The target is a PilZ domain-containing protein from Brevundimonas: MSIERRLEPRSAIEGRALIVAPAVEHTCRLIDQSRSGLRIRLDRSVSLPREGFIVDLPTGIATPVQIVWQKGMEAGLKRTGEGATLRGLVPSRLIAVRDAWQRAGGR

The starting binder is an antibody Fv: VH: QITLKESGPTLVKPTQTLTLTCTFSGFSLSNSDVDISWIRQPPGKALEWLASIGWNDDGYNNPSLKSRLTVTKDTSKNQVVLTMTNMDPVDTATYYCARSLFDPTDAVGFDIWGQGTLVTVSS VL: DIQMTQSPSSLSTSVGDRVTITCRASQDWDSAFAWYQQKPGKAPKLLIYAADNLQSGVASRFSGSGSGTDFTFTISSLQPEDVATYFCQQVYQYPYTFGQGTKLEIK

Here is the predicted structure of the unmutated complex.
């Protein structure tokens, strides 16, 4: 008897996001999520570093993530901290992330 | 119950095109967390991943075999088809189809395999 | 080129012994790593997923550990039915790659 292997409950999501890391700034679509992670689809096949931020484009919430797998244009991300707003005053470590969000049209 | 089964010719002549069908049941490729892959194993040698296809229509091929491979699916028939052109005796191997699972934080690997089919390429 | 080195290539030992097999990768795979058992004439069987998770229905004498580039597979006490070839695999990204295998025999 084969057993389904999902580790956490999942929910479908829709939305546009930005994956940001040093020398990396790519738009992506959110596919689904769990409590601990996100699945995304990139616009093109590019190599992602192990760590970065995922920014929800409409809300400007930046969440630190670790890339735990990548296949083709899809990737699995594990959240490594809580989301922080890029609106208003941001810590110096998030200035580059906010700049990337603003370049992608964020306000 | 989840099953996969490979079908197709067991003997192919050099230069011919091989077509293998993986018929599966107990799950759907319309889910974003499931892929079907083709993997081969020459007698006494390591496994080699050939191609994968999943919920979207994108197939992914091993770049070492690049233009020789085509993977397609027919979700209404629960089938995935591998086509491999210009067969050569070095391509003699057991060919498997296998299922893999993905979720946001894990790639599980190949949890369900077909029994495999030996394809011999010989004059 | 992605390289994965599995060692040893073969091993002959006694029932009850501890068996250790290693895989090293040229690239960080985080925990997207699996171990398989294959008996002659049969398809591979998944034993360990996500580096250290035991597949359902697999005996507790099998275990895995490691992350990043160094991964270890262990049989705590070898049994006669464990005679097989064992393979590691990265499932982080395409192209998926397998170790060359370790043929395990009983002396």
């Amino acid at each position: 008897m084969s057993i389904e292997r999902r580790l956490e409950p999942r929910s479908a999501i829709e939305g546009r996001a930005l994956i940001v890391a040093p020398a990396v700034e790519h738009t992506c679509r959110l596919i689904d999520q769990s409590r601990s992670g996100l699945r995304i689809r990139l616009d093109r096949s590019v190599s992602l570093p192990r760590e970065g931020f995922i920014v929800d484009l409409p809300t400007g919430i930046a969440t630190p993530v670790q890339i735990v797998w990548q296949k083709g244009m899809e990737a699995g991300l594990k959240r490594t901290g809580e989301g922080a707003t890029l609106r208003g005053l941001v810590p110096s470590r998030l200035i580059a992330v906010r700049d990337a969000w603003q370049r992608a049209g964020g306000r | 119950q989840i099953t996969l089964k490979e079908s197709g010719p067991t003997l192919v002549k050099p230069t011919q095109t091989l077509t293998l069908t993986c018929t599966f049941s107990g799950f759907s490729l319309s889910n974003s967390d499931v892929d079907i892959s083709w993997i081969r194993q020459p007698p006494g040698k390591a496994l080699e991943w050939l191609a994968s296809i999943g919920w979207n229509d994108d197939g992914y091929n091993n770049p070492s075999l690049k233009s020789r491979l085509t993977v397609t699916k027919d979700t209404s028939k629960n089938q995935v088809v591998l086509t491999m052109t210009n067969m050569d005796p070095v391509d003699t191997a057991t060919y498997y189809c296998a299922r893999s699972l993905f979720d946001p934080t894990d790639a599980v690997g190949f949890d369900i395999w077909g029994q495999g089919t030996l394809v011999t390429v010989s004059s | 080129d992605i390289q994965m080195t599995q060692s040893p290539s073969s091993l002959s030992t006694s029932v009850g012994d501890r068996v250790t097999i290693t895989c090293r990768a040229s690239q960080d795979w985080d925990s997207a790593f699996a171990w398989y058992q294959q008996k002659p004439g049969k398809a591979p069987k998944l034993l360990i997923y996500a580096a250290d998770n035991l597949q359902s229905g697999v005996a507790s004498r099998f275990s895995g550990s490691g992350s990043g580039t160094d991964f270890t597979f262990t049989i705590s006490s070898l049994q006669p039915e464990d005679v097989a070839t064992y393979f590691c695999q990265q499932v982080y990204q395409y192209p998926y790659t397998f170790g060359q295998g370790t043929k395990l025999e009983i002396k």

The site is largely β-strand, with target Trp69 among the basic side chains of Arg39, Arg41, Lys71 and Lys78, and loops supplying Arg10 and Arg50. Binder residues carry H: or L: for the heavy or light chain and are numbered sequentially along each; unprefixed residues are the target's. None of these binders was made or assayed, so structures and outcomes alike are computed.

## Candidate 1

The H:p.Asp33Trp + H:p.Trp55Met + L:p.Asp28Gln variant is predicted to bind about as well as the start, which remains the working design. H:Trp33 trades salt bridges with Arg6 and Arg10 for packing against Glu4, Leu7 and Arg10, and removes a like charge near Glu4. L:Gln28 replaces the Arg50 salt bridge with a hydrogen bond, and H:Met55 gives up only glancing contacts. Gains and losses may cancel.

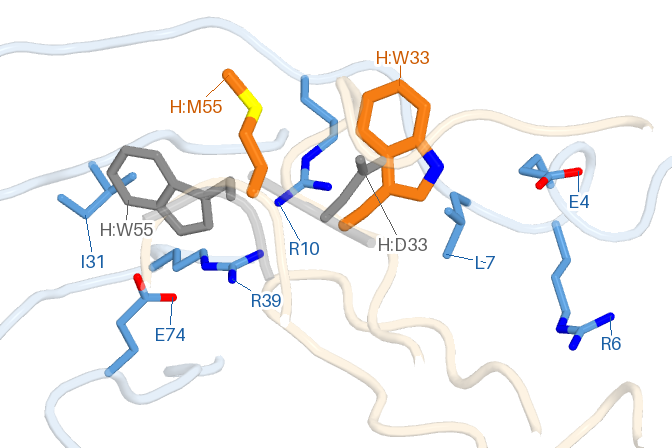
H:p.Asp33Trp + H:p.Trp55Met near Glu4, Arg6, Arg10 and Glu74, with old side chains gray, new ones orange and target residues blue. Throughout, dashed lines are the polar contacts of just the one model drawn; the text follows the consensus of the predictions, so the two can differ.

## Candidate 2

With H:p.Asp106Val, the binder is predicted to hold the target more tightly, and this becomes the working design. The CDR-H3 aspartate only grazes Trp69, whereas valine rests against Leu7, and L:Tyr94 picks up Gly72. A nonpolar side chain probably suits the leucine better than a charge does.

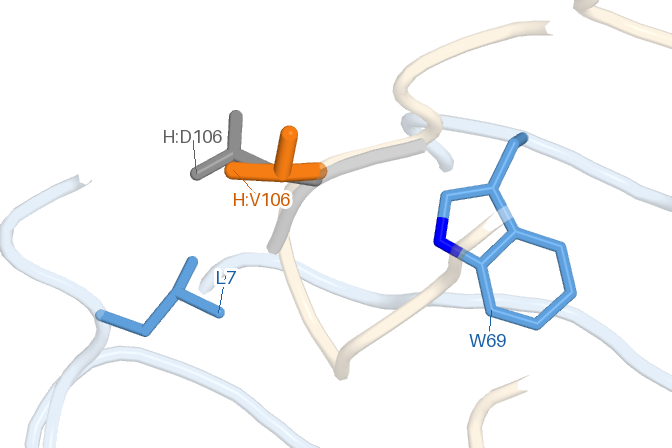
H:p.Asp106Val with Leu7 and Trp69.

## Candidate 3

For H:p.Ser32Ile, computed affinity improves, and the substitution is kept. This CDR-H1 position retains its backbone hydrogen bond to Arg39 and now also packs against Ile31 and Arg39, plausibly burying more nonpolar surface. H:Trp55 and H:Asn56 gain hydrogen bonds to Glu74.

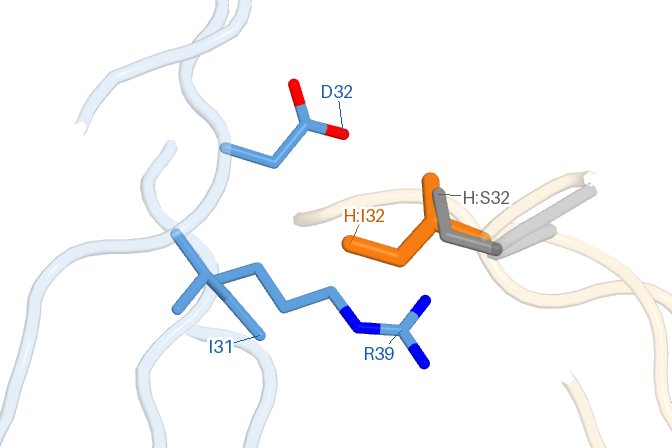
H:p.Ser32Ile with Ile31, Asp32 and Arg39.

## Candidate 4

H:p.Asn56Asp + L:p.Trp29Ile + L:p.Val91Ile is a predicted improvement on the working design, and all three carry forward. In CDR-H2, H:Asp56 exchanges the Glu74 hydrogen bond for packing and a salt bridge with Arg41, though it sits near Glu74's like charge. Both light-chain positions only brush the target, before and after. The bridge is a tempting explanation, but no substitution is isolated here.

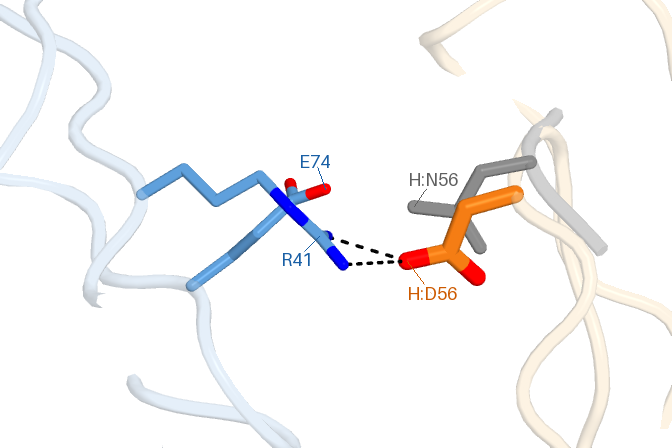
H:p.Asn56Asp with Arg41 and Glu74.

## Candidate 5

The L:p.Tyr94Arg variant is modelled as a far worse binder than the working design. The CDR-L3 tyrosine lies against Lys71 and Gly72; arginine keeps only Lys71, where its positive charge is presumably unwelcome. Heavy-chain packing on Arg10, Asp32 and Arg41 also goes.

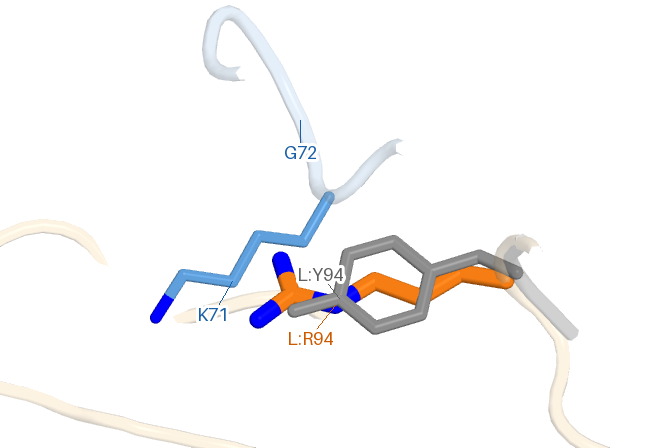
L:p.Tyr94Arg with Lys71 and Gly72.

## Candidate 6

Once H:p.Tyr60Ile is introduced, predicted binding loosens, so tyrosine stays. Either residue contacts Gly72 from CDR-H2, but L:Gln93 loses its packing against Gln70. A flat ring may cover glycine better, though the local contacts do not settle it.

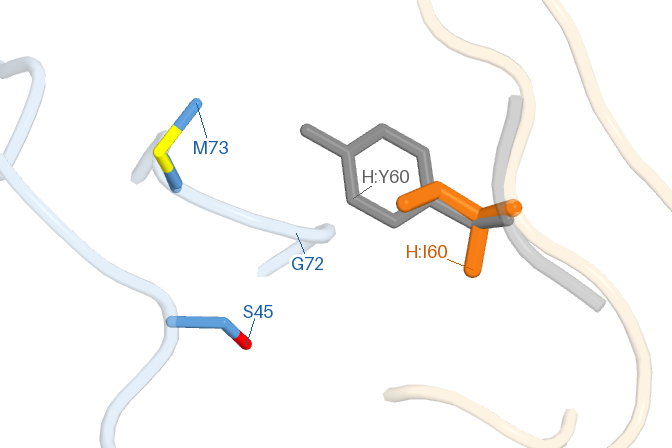
H:p.Tyr60Ile with Ser45, Gly72 and Met73.

## Candidate 7

For H:p.Phe27Arg + H:p.Ser28Thr + L:p.Leu54Gly, computed affinity declines, and the set is dropped. None of the original residues steadily touches the target. H:Arg27 now skims Glu4 and the L:Gly54 backbone hydrogen-bonds to Arg6, but packing on Arg39, Arg41 and Glu74 is lost elsewhere. The phenylalanine or leucine may support the binder's own loops.

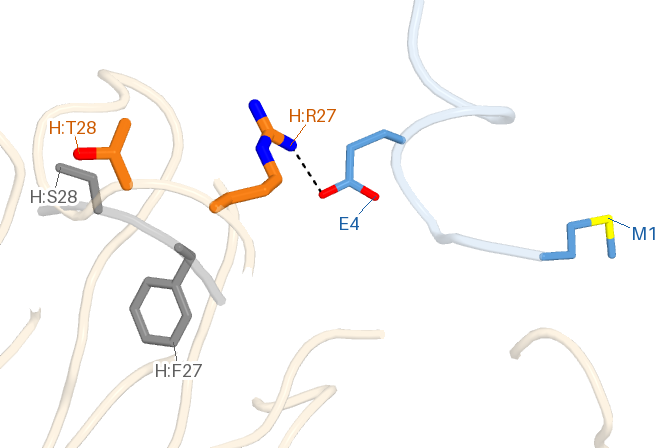
H:p.Phe27Arg + H:p.Ser28Thr with Met1 and Glu4.

## Candidate 8

L:p.Ile91Thr is a large predicted step back from the working design. Both residues scarcely reach Trp69, yet H:Phe102 loses its backbone hydrogen bond to Arg39 and L:Asp30 leaves Val68. Since valine and isoleucine both serve here, I suspect a polar group disturbs the packing behind the interface.

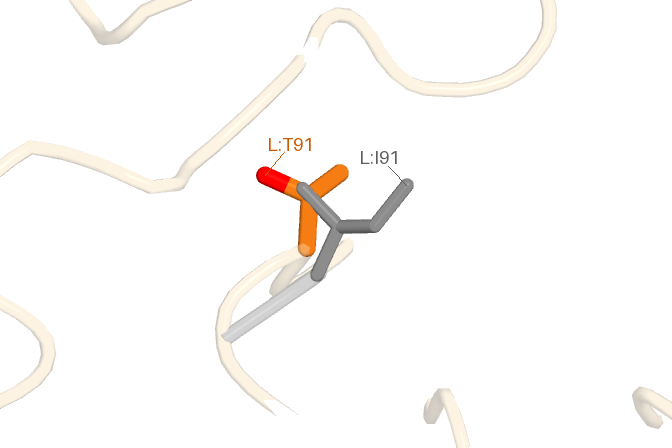
L:p.Ile91Thr, with no target residue close enough to draw.

## Candidate 9

The L:p.Asp30Phe variant is expected to bind far worse than the working design. The CDR-L1 aspartate by now forms salt bridges with Arg50 and Lys78 and packs against Arg50 and Val68. Phenylalanine retains only the Arg50 packing, suggesting that this basic patch needs charge more than bulk.

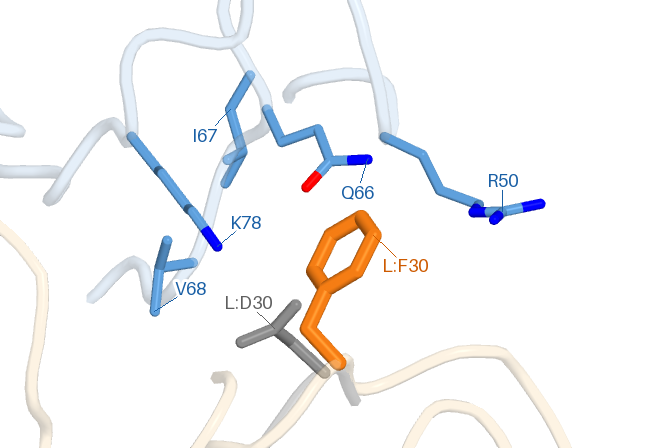
L:p.Asp30Phe with Arg50, Val68 and Lys78.

## Candidate 10

With L:p.Tyr49Gln, the modelled grip on the target is much looser. This framework tyrosine has no steady target contact. Glutamine reaches Arg5 and H:Phe102 gains a backbone hydrogen bond to Arg10, but heavy-chain packing on Arg41, Lys71 and Glu74 is reduced. The ring may help position the binding loops.

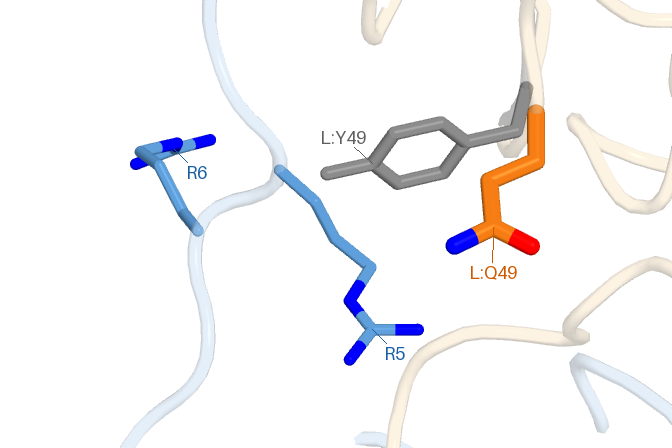
L:p.Tyr49Gln with Arg5 and Arg6.

## Candidate 11

For H:p.Asp56Asn + L:p.Ile29Phe + L:p.Tyr49His, predicted affinity holds about steady, and the working design stands. H:Asn56 swaps the Arg41 bridge back for the Glu74 hydrogen bond, L:Phe29 grazes Arg50, and L:His49 stays clear of the target. Unless the substitutions offset one another, that bridge is dispensable and histidine's ring can stand in for tyrosine's.

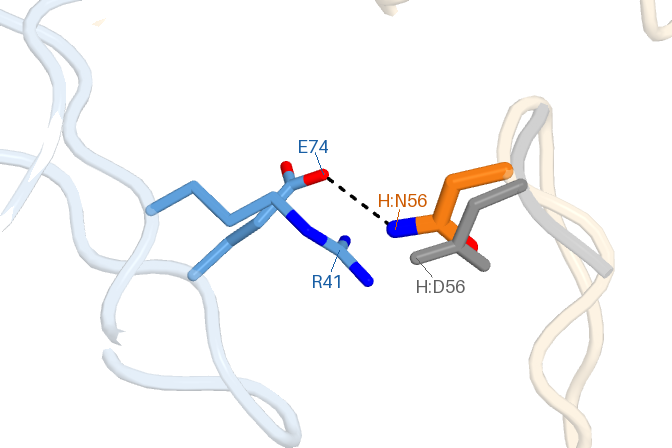
H:p.Asp56Asn with Arg41 and Glu74.

## Candidate 12

H:p.Asp58Tyr + H:p.Tyr60Leu + H:p.Arg99Met is a steep regression in predicted binding. It removes an acid paired with Arg41, the ring on Gly72 and a CDR-H3 arginine that just reaches Ile3. The variant cannot be placed reliably on the target, so its contacts are unknown, and no single substitution takes the blame.

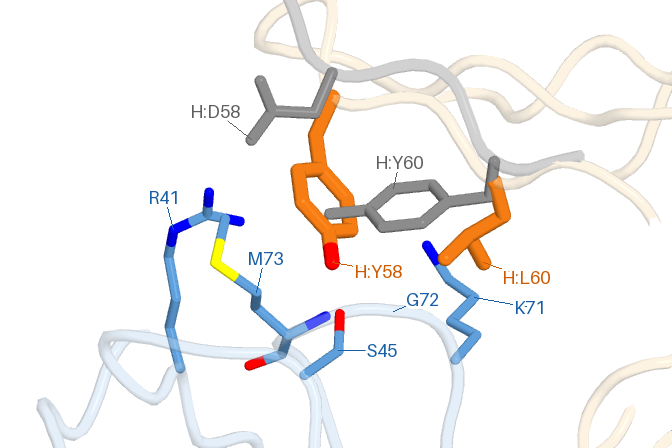
H:p.Asp58Tyr + H:p.Tyr60Leu laid onto the earlier design's pose, with Arg41, Lys71 and Gly72.

## Candidate 13

The H:p.Phe102Leu variant is predicted to be a much poorer binder than the working design. Leucine preserves the Arg39 backbone hydrogen bond and still meets Trp69 and Lys71. Next door, H:Asp103 trades packing on Arg10 for a salt bridge, while CDR-H2 loses packing on Arg41 and Glu74. The larger aromatic face probably fits against the tryptophan and lysine better.

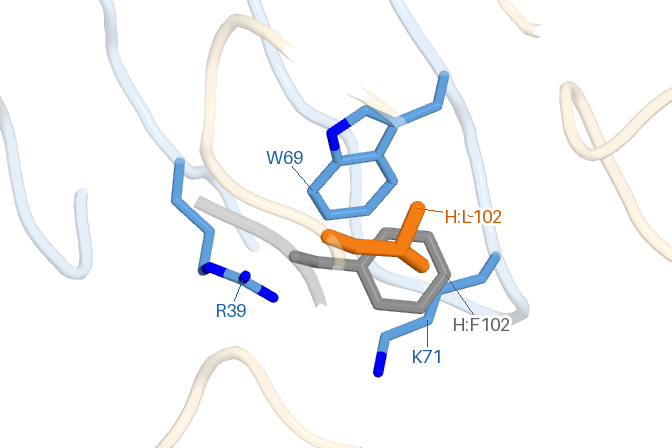
H:p.Phe102Leu with Arg39, Trp69 and Lys71.

## Candidate 14

Once L:p.Tyr96Arg is in place, computed binding is far weaker. The CDR-L3 tyrosine only brushes Lys71, and the variant yields no trustworthy complex. Repulsion from Lys71 or disturbed packing within the Fv is possible, but both are conjecture.

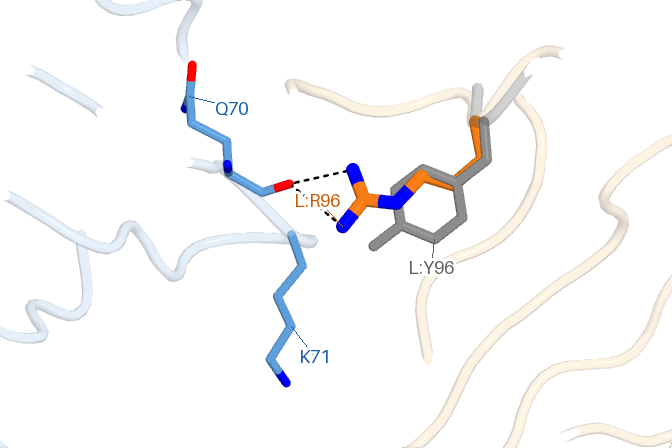
L:p.Tyr96Arg with Gln70 and Lys71.

## Candidate 15

For L:p.Tyr92Pro, predicted affinity falls sharply. The tyrosine spans Arg50, Ile67, Val68 and Trp69 and hydrogen-bonds to the Ile67 backbone. Proline retains only the main-chain hydrogen bond with Gln70, so losing that broad footprint likely explains the drop.

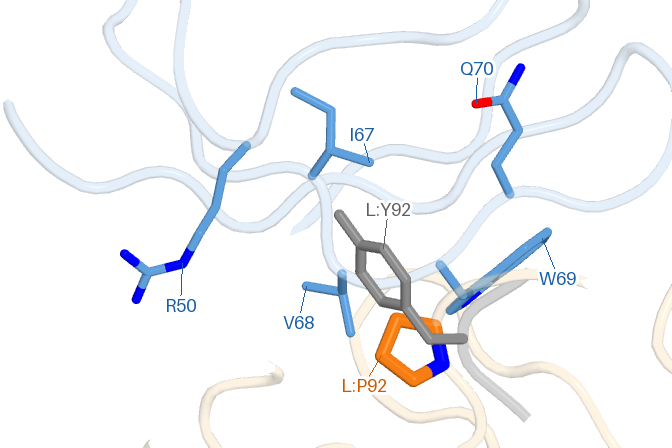
L:p.Tyr92Pro with Arg50, Ile67, Val68, Trp69 and Gln70.

## What the target wants

The best design is candidate 4, which carries H:p.Ser32Ile + H:p.Asn56Asp + H:p.Asp106Val + L:p.Trp29Ile + L:p.Val91Ile. It has a confidently modelled interface and is predicted to bind far better than the start.

Its sequence is: VH: QITLKESGPTLVKPTQTLTLTCTFSGFSLSNIDVDISWIRQPPGKALEWLASIGWDDDGYNNPSLKSRLTVTKDTSKNQVVLTMTNMDPVDTATYYCARSLFDPTVAVGFDIWGQGTLVTVSS VL: DIQMTQSPSSLSTSVGDRVTITCRASQDIDSAFAWYQQKPGKAPKLLIYAADNLQSGVASRFSGSGSGTDFTFTISSLQPEDVATYFCQQIYQYPYTFGQGTKLEIK

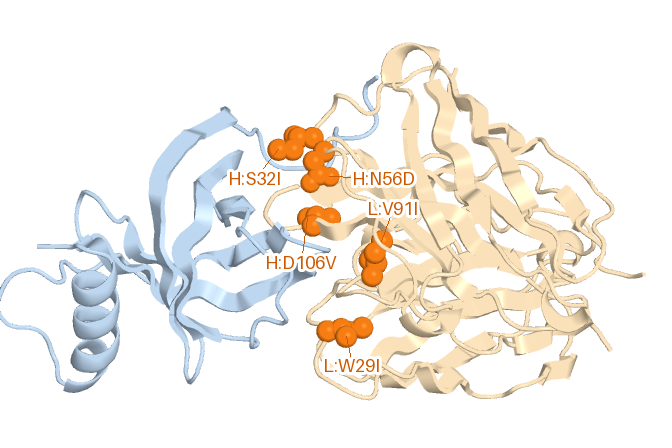
The final complex, target pale blue and binder pale orange, with side chains that differ from the start as orange spheres.

The predictions favor aromatic residues along the target's Ile67 to Gly72 stretch: H:Phe102, L:Tyr92, L:Tyr94 and, less strongly, H:Tyr60. They also favor nonpolar side chains at H:Ile32 and H:Val106, facing Ile31 and Leu7, and an acid at L:Asp30 between Arg50 and Lys78. H:Asp35 and H:Asp58 supply further salt bridges and H:Pro104 packs broadly, though none is varied alone.

The changes to avoid are arginine near Lys71, aliphatic replacements for the contacting rings, and loss of nonpolar or ring character at L:Ile91, L:Tyr49 and L:Tyr96, which appear to matter despite hardly meeting the target.